# Nanobody substitutions against Immunity protein 26

The target is Immunity protein 26 from Gammaproteobacteria.

Target sequence: MKVKYKEGDIFVIPMSNGKYALCQVVFAPKQKFKQAIGFCILSIQDTEEFEEKSSLTSLSFEKFGKVMKVIFTGNQNISKGIWKIIGHTNLTEEKKQLKIFNYAGGLYDGEEEIRRLSVAEYPNYTTMGVSGFELVDNVLINI

Starting nanobody, numbered sequentially rather than by an antibody scheme: DVQLQASGGGSVQAGGSLRLSCVASQNINDLDFIGWYRQVPGSQRERVALIGAFFTDYAGSVEGRFTISRDNAKNSIYLQMNNLKPEDSAVYYCRAELYRPYWGQGTQVTVSS

A model of the two together, with the target as the first chain:
């Protein structure tokens, strides 16, 4: 990998509609999920510029009728610098909760599986699936 | 809703091979992931192998022996199971994830010693 990144890094995604998503890395795994990243969206904006004002709250968005605050996708674009890192700020405690997820029926905190979930519990947790970049763009343009 | 049709189960002696197939009702590139679980009576379903846009994932007990693959034109995934052992005997389920889980019908795999 060419570009190193870490939790808290702020980066931009150029969107197909000509706008930019300002994003923050909330999950930067190094082991089991090392091919993936998780990120939240801070704003949809017309420029690539980062304003370093505090209190940027992550946006909620819908995916198939479910309200979500985190996207999991491949790490290729951030590693190649296509999604440019333009800043950094420490994750809030709320954002640290975004790496608690259901992966394939296991409840994970980051890369550590805590326990198995029953199917009845699935609605209580974000499902971790690693979305392709076209799906990521489609989510962003509908925010 | 995602509909899944699994096939390819059967009986085989230890050391043998089987290939499971699963056909999805929609483009598998639109799913978060798709793959295989298995279950023996009295136990929870356990992950066997998953495939997504940017990863493959195997349970440790099958790594090196099982291979998951996809054919996007047929909306299908396959599980090639080589060097089968009696402990691989189970009902195998195809699972897709699209904001929630979808399950196919099971297909029985029986490996005799």
């Amino acid at each position: 990998m060419k570009v190193k990144y870490k939790e808290g890094d702020i980066f931009v995604i150029p969107m197909s509609n000509g706008k930019y998503a300002l994003c923050q890395v909330v999950f930067a795994p190094k082991q089991k999920f090392k091919q993936a990243i998780g990120f939240c969206i801070l704003s949809i904006q017309d420029t690539e510029e980062f304003e370093e004002k505090s209190s940027l709250t992550s946006l909620s968005f819908e995916k198939f009728g479910k309200v979500m605050k985190v996207i999991f996708t491949g790490n290729q674009n951030i590693s190649k610098g296509i999604w440019k890192i333009i800043g950094h700020t420490n994750l809030t405690e709320e954002k640290k909760q975004l790496k608690i997820f259901n992966y394939a029926g296991g409840l994970y905190d980051g890369e550590e599986e805590i326990r198995r979930l029953s199917v009845a519990e699935y609605p209580n947790y974000t499902t971790m699936g690693v979305s392709g970049f076209e799906l990521v763009d489609n989510v962003l343009i509908n925010i | 809703d995602v509909q899944l049709q699994a096939s390819g189960g059967g009986s085989v002696q230890a050391g043998g091979s089987l290939r499971l197939s699963c056909v999805a009702s929609q483009n598998i590139n639109d799913l978060d992931f798709i793959g295989w679980y298995r279950q023996v009576p009295g136990s929870q379903r356990e992950r066997v192998a998953l495939i997504g846009a940017f990863f493959t994932d195997y349970a440790g007990s099958v790594e090196g022996r099982f291979t998951i693959s996809r054919d996007n034109a047929k909306n299908s995934i396959y599980l090639q199971m080589n060097n089968l052992k009696p402990e691989d005997s189970a009902v195998y389920y195809c699972r897709a994830e699209l904001y929630r889980p979808y399950w196919g019908q099971g297909t029985q795999v029986t490996v005799s010693s």

Every structure and binding outcome here is a computational prediction, not a measurement.

## Gly95 and Trp99

The binder's CDR3 takes glycine in place of Arg95, which touches target Ala104, and tryptophan in place of Tyr99, which touches target Phe64. This mutant is predicted to be a much stronger binder than the starting design and becomes the current lead. Neither new residue holds a steady contact, though binder Asp32 gains packing against target Val130 and Ser131. The contacts do not explain the gain or show which substitution matters.

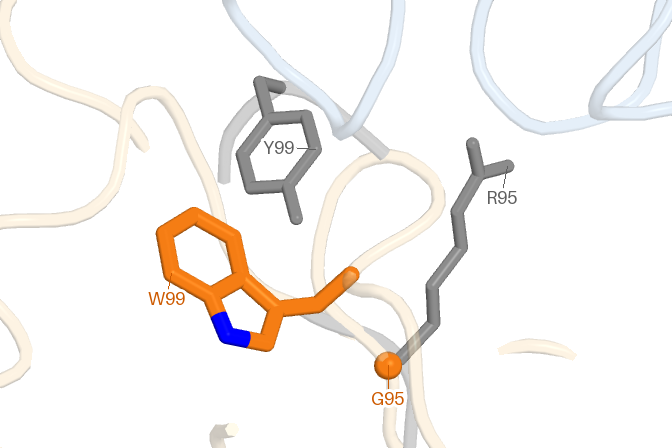
Gly95 and Trp99, with the old binder overlaid on the new pose; close-ups show old side chains gray, new ones orange and target residues blue, though none is near enough here. Throughout, dashed lines are the polar contacts of just the one model drawn; only those that persist from model to model count as bonds in the text.

## Thr54 and Phe98

CDR2 takes threonine in place of Phe54, which lies against target Thr73, Gly74, Gln76, Val130, Gly132 and Phe133. CDR3 takes phenylalanine in place of Leu98, which touches target Tyr122 and Thr127. The complex is likely looser than with the current lead. Thr54 makes a backbone hydrogen bond to Gln76 but packs only against Phe133, while Phe98 meets target Phe64. Losing the broad ring at 54 may be the cost.

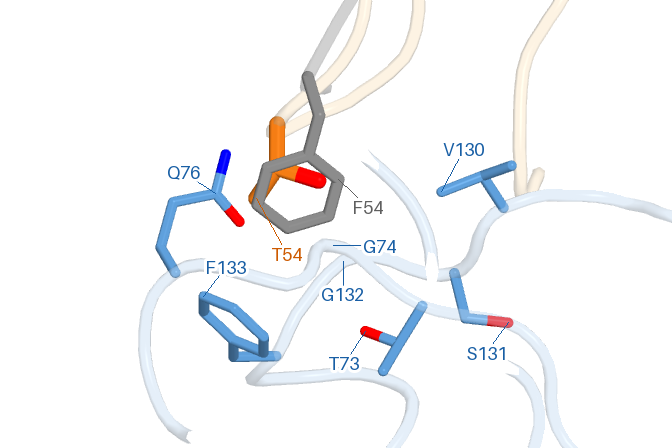
Thr54 with target Gly74, Gln76, Val130 and Phe133.

## Asp54 and Ile97

The binder has aspartate in place of Phe54, on that same patch, and isoleucine in place of CDR3 Glu97, which grazes target Phe64. This mutant is expected to bind much worse. Ile97 reaches target Ala104 and Tyr122, but Asp54 keeps only Gln76. A small charged group probably suits this largely nonpolar patch poorly, though Ile97 may contribute.

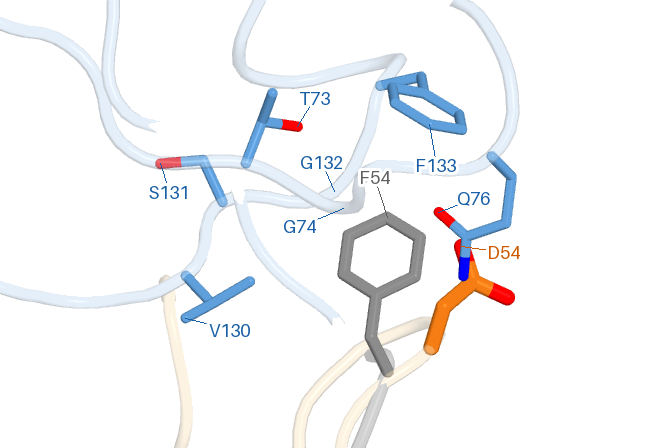
Asp54 with target Gly74, Gln76, Val130 and Phe133.

## Phe32

CDR1 takes phenylalanine in place of Asp32, which forms a salt bridge with target Lys63, hydrogen-bonds to Ser131 and packs along Gly129 to Ser131. After this substitution, predicted affinity is lower. The ring contacts target Phe64, Gly129 and Leu135 but cannot make either polar bond, suggesting that this site favors a hydrogen-bonding group over bulk.

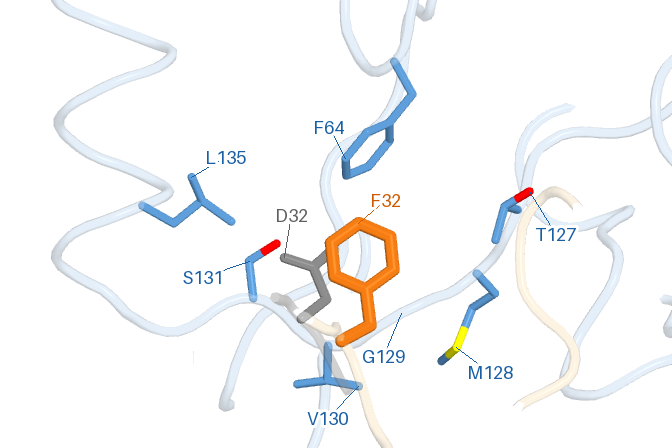
Phe32 with target Phe64, Gly129, Ser131 and Leu135.

## Arg57

CDR2 takes arginine in place of Asp57, which pairs with target Lys32 and both packs against and hydrogen-bonds to Tyr103. The model estimates that this greatly diminishes binding, and no reliable pose emerges. A long, positive side chain would plausibly repel Lys32 and disrupt the bond to Tyr103.

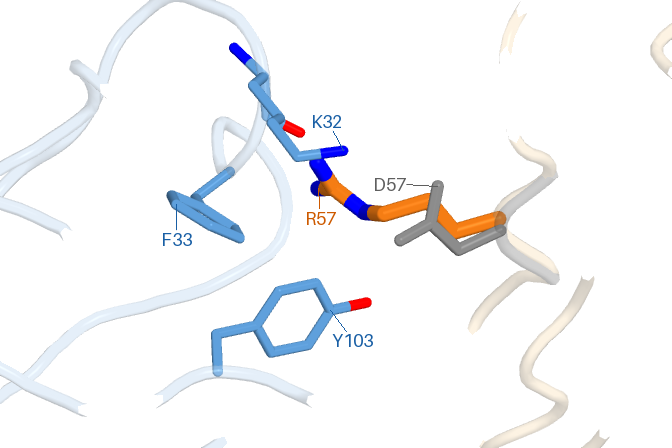
Arg57 overlaid on the earlier pose, near target Lys32 and Tyr103.

## Ala97

The binder has alanine in place of Glu97, whose only contact is a light one with target Phe64. This mutant is predicted to be a stronger binder and becomes the current lead. Ala97 only skims target Thr127 to Gly129, but binder Leu31 and Leu98 now meet Phe64, and binder Phe33 meets Ala104. The salt bridge from binder Asp57 is lost. Removing an unpaired charge may let the neighboring loops settle closer.

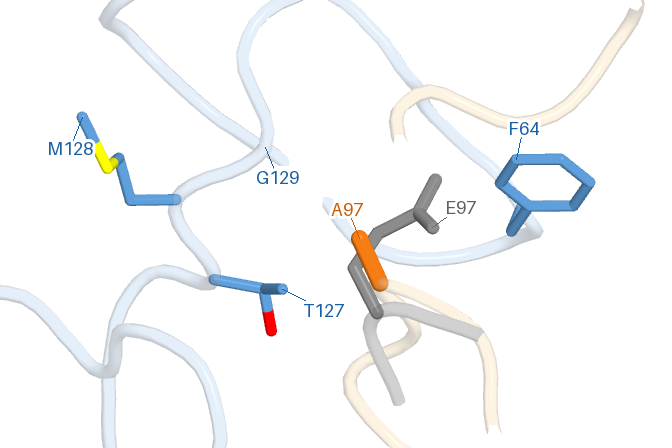
Ala97 with target Phe64, Thr127, Met128 and Gly129.

## Leu26 and Tyr54

The binder takes leucine in place of CDR1 Gln26, which brushes target Phe64, and tyrosine in place of Phe54, which covers target Gly74, Gln76, Val130, Gly132 and Phe133. The complex is likely looser than with the current lead. Leu26 finds no lasting partner. Tyr54 hydrogen-bonds to the Phe133 backbone but packs only against Gly132 and Phe133, so its hydroxyl may displace the ring.

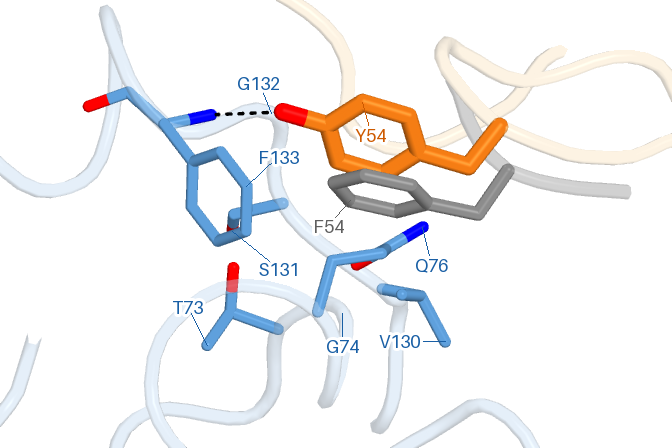
Tyr54 with target Gly74, Val130, Gly132 and Phe133.

## Tyr32 and Tyr54

The binder has tyrosine in place of Asp32, the partner of target Lys63 and Ser131, and tyrosine in place of Phe54 on its patch around target Val130. This mutant is expected to bind much worse, and the model cannot place it with confidence. Both substitutions resemble earlier setbacks, so their costs may add up.

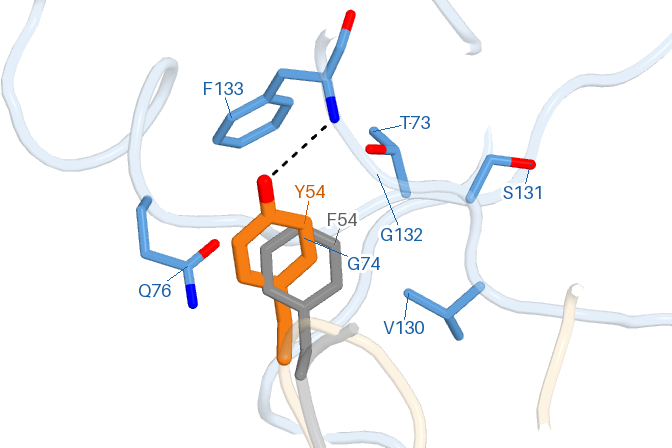
Tyr54 with target Gly74, Gln76, Val130 and Phe133.

## Asn30

CDR1 takes asparagine in place of Asp30, which lightly touches target Phe64 and Leu135. Predicted affinity is about the same, and the current lead stays. Asn30 keeps both faint contacts, so the charge at this peripheral position seems to matter little.

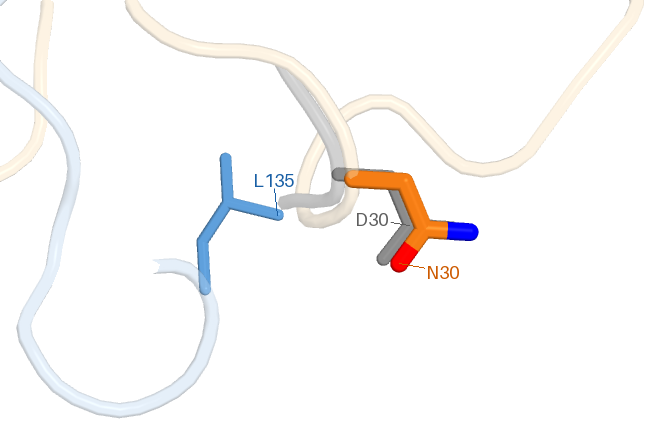
Asn30 beside target Leu135.

## Arg26 and Ile54

The binder takes arginine in place of Gln26, at the edge of target Phe64, and isoleucine in place of Phe54, which spans the patch from target Gly74 to Phe133. The model estimates that the pair sharply diminishes binding. Arg26 still only grazes Phe64. Ile54 touches target Gln35, Gly74 and Val130 but loses Gln76, Gly132 and Phe133, hinting that hydrophobicity without a flat ring is not enough.

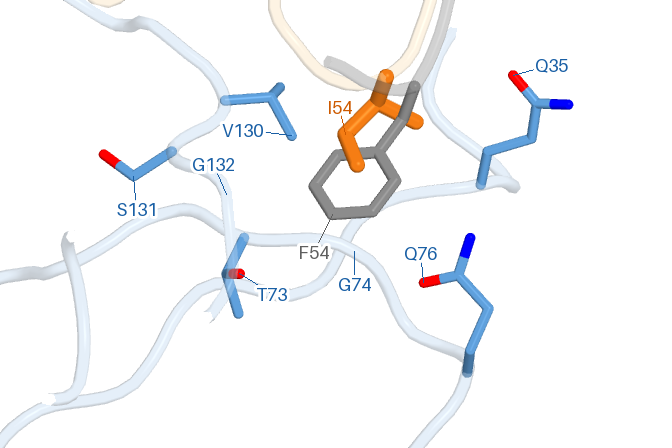
Ile54 with target Gln35, Gly74, Val130 and Gly132.

## Asn30 and Gln32

The binder has asparagine in place of Asp30, near target Phe64 and Leu135, and glutamine in place of Asp32, which bonds to target Lys63 and Ser131. This mutant is predicted to be a stronger binder and becomes the current lead.

Gln32 gives up the salt bridge but keeps the Ser131 hydrogen bond and the Gly129 contact. Binder Trp99 now packs against target Phe61 and Lys63, and binder Leu98 against Leu135. Since Asn30 alone makes little difference, Gln32 probably drives the gain, perhaps by freeing Lys63 for Trp99.

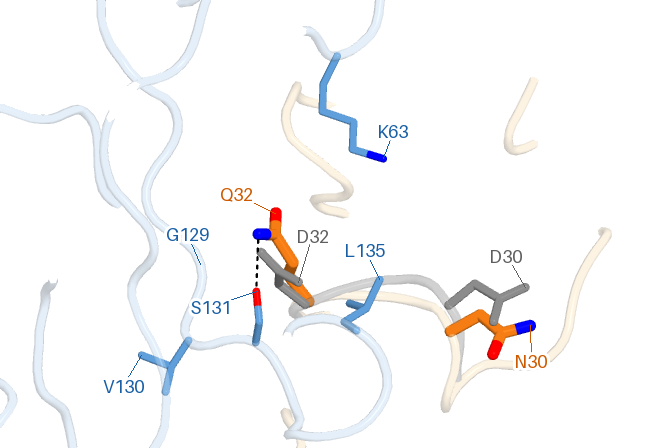
Asn30 and Gln32 with target Lys63, Gly129, Ser131 and Leu135.

## Asn54 and Gln55

CDR2 takes asparagine in place of Phe54 and glutamine in place of Phe55. Both rings rest on target Val130, and Phe54 also covers its surroundings. The complex is likely much looser than with the current lead, and no dependable pose is found. Two polar amides probably cannot replace this nonpolar packing.

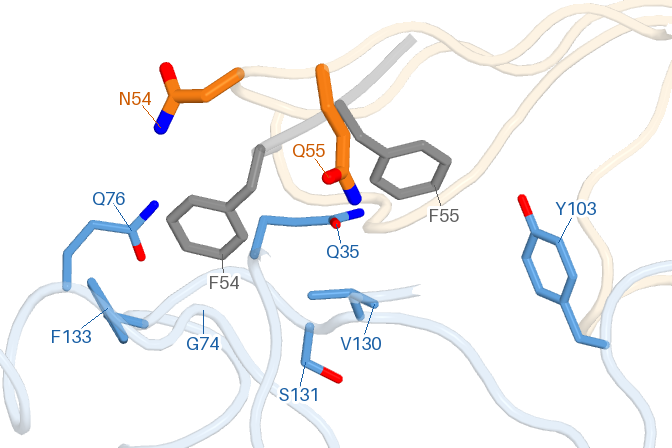
Asn54 and Gln55 overlaid on the earlier pose, near target Tyr103, Val130 and Phe133.

## Phe31 and Asn32

CDR1 has phenylalanine in place of Leu31, which brushes target Leu135, and asparagine in place of Gln32, which contacts target Gly129 and hydrogen-bonds to Ser131. This mutant is expected to bind much worse. Both new residues keep the old contacts, which leaves the drop unexplained.

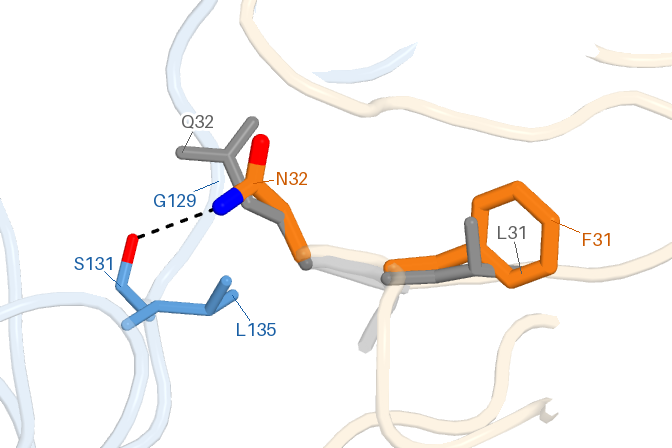
Phe31 and Asn32 with target Gly129, Ser131 and Leu135.

## Trp33 and Met55

The binder takes tryptophan in place of CDR1 Phe33, which lies against target Tyr103 and Gly129, and methionine in place of Phe55, which rests on target Val130. After these substitutions, predicted affinity is lower. Trp33 shifts to target Ala104 and hydrogen-bonds to the Met128 backbone, while Met55 only skims Val130 and its surroundings. The new bond apparently does not repay the lost ring packing.

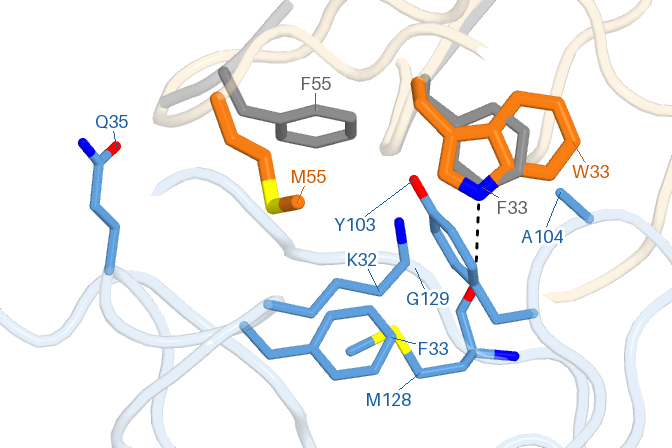
Trp33 and Met55 with target Tyr103, Ala104, Met128 and Gly129.

## Ile57

The binder has isoleucine in place of Asp57, which now only hydrogen-bonds to target Tyr103. The model estimates that this greatly diminishes binding, and it finds no trustworthy pose. Isoleucine, like arginine, lacks a side-chain acceptor, which suggests the bond to Tyr103 matters even without the salt bridge.

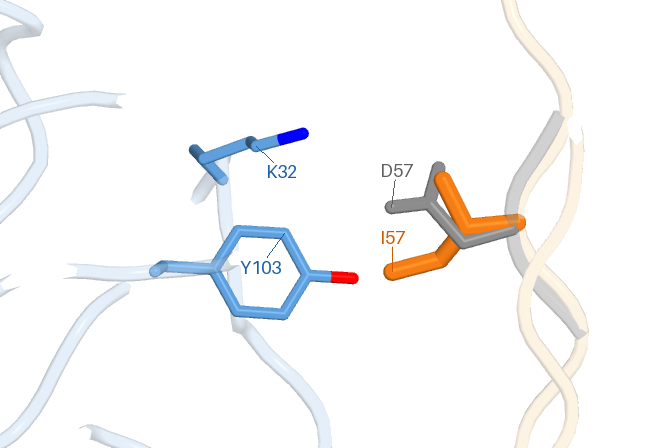
Ile57 overlaid on the earlier pose, near target Lys32 and Tyr103.

## Ala100

CDR3 takes alanine in place of Arg100, which packs against target Phe64. This mutant is predicted to be a much weaker binder than the current lead, with no well-defined pose. A methyl group probably cannot reach the ring that the long arginine side chain covers.

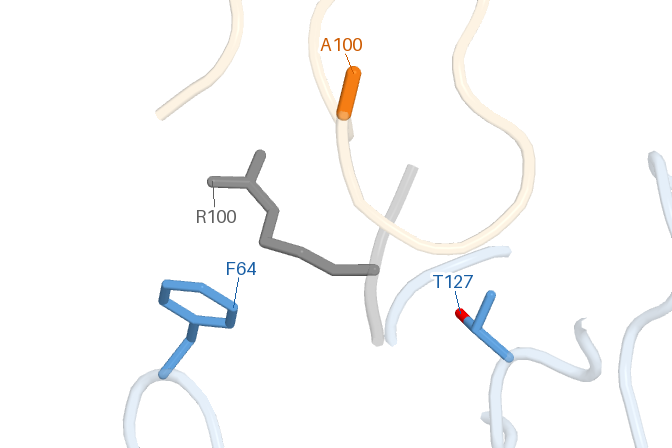
Ala100 overlaid on the earlier pose, near target Phe64 and Thr127.

## Tyr54 and Leu102

The binder takes tyrosine in place of Phe54, on the patch around target Val130, and leucine in place of CDR3 Tyr102, which grazes target Phe64. The complex is likely much looser than with the current lead, and its pose is uncertain. Every mutant carrying Tyr54 fares worse, though Leu102 may share the cost.

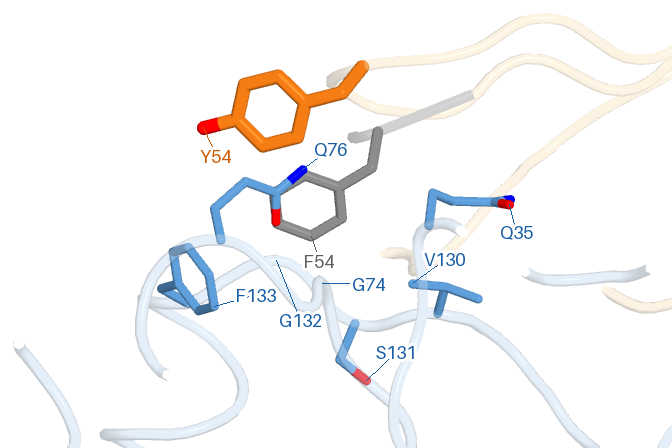
Tyr54 overlaid on the earlier pose, near target Gly74, Val130 and Phe133.

## What the target favors

The best design carries Asn30, Gln32, Gly95, Ala97 and Trp99. It has a confidently modelled interface and is predicted to bind far better than the start.

Final sequence: DVQLQASGGGSVQAGGSLRLSCVASQNINNLQFIGWYRQVPGSQRERVALIGAFFTDYAGSVEGRFTISRDNAKNSIYLQMNNLKPEDSAVYYCGAALWRPYWGQGTQVTVSS

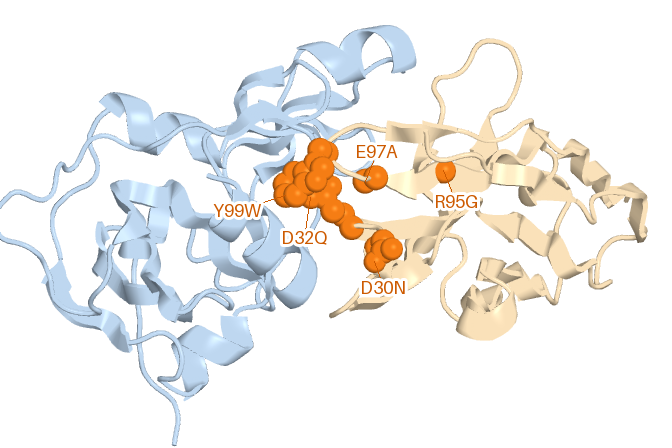
The final complex, with the target pale blue, the binder pale orange and substituted side chains as orange spheres.

The predictions favor phenylalanine at binder position 54, covering target Gly74, Gln76, Val130, Gly132 and Phe133, although every replacement there comes with another substitution. They also favor keeping binder Phe33 against Tyr103 and Gly129, and Phe55 against Val130.

Two polar anchors appear to matter: binder Gln32 bonded to target Ser131, and binder Asp57 bonded to target Tyr103. In CDR3, the preferred pattern is small residues at 95 and 97, Trp99 against target Phe61, Lys63, Phe64 and Val139, and the long Arg100 side chain on Phe64.

The predictions argue against aromatic rings at 32, positive or hydrophobic replacements at 57, shortening residue 100, and trading broad ring packing for a new hydrogen bond.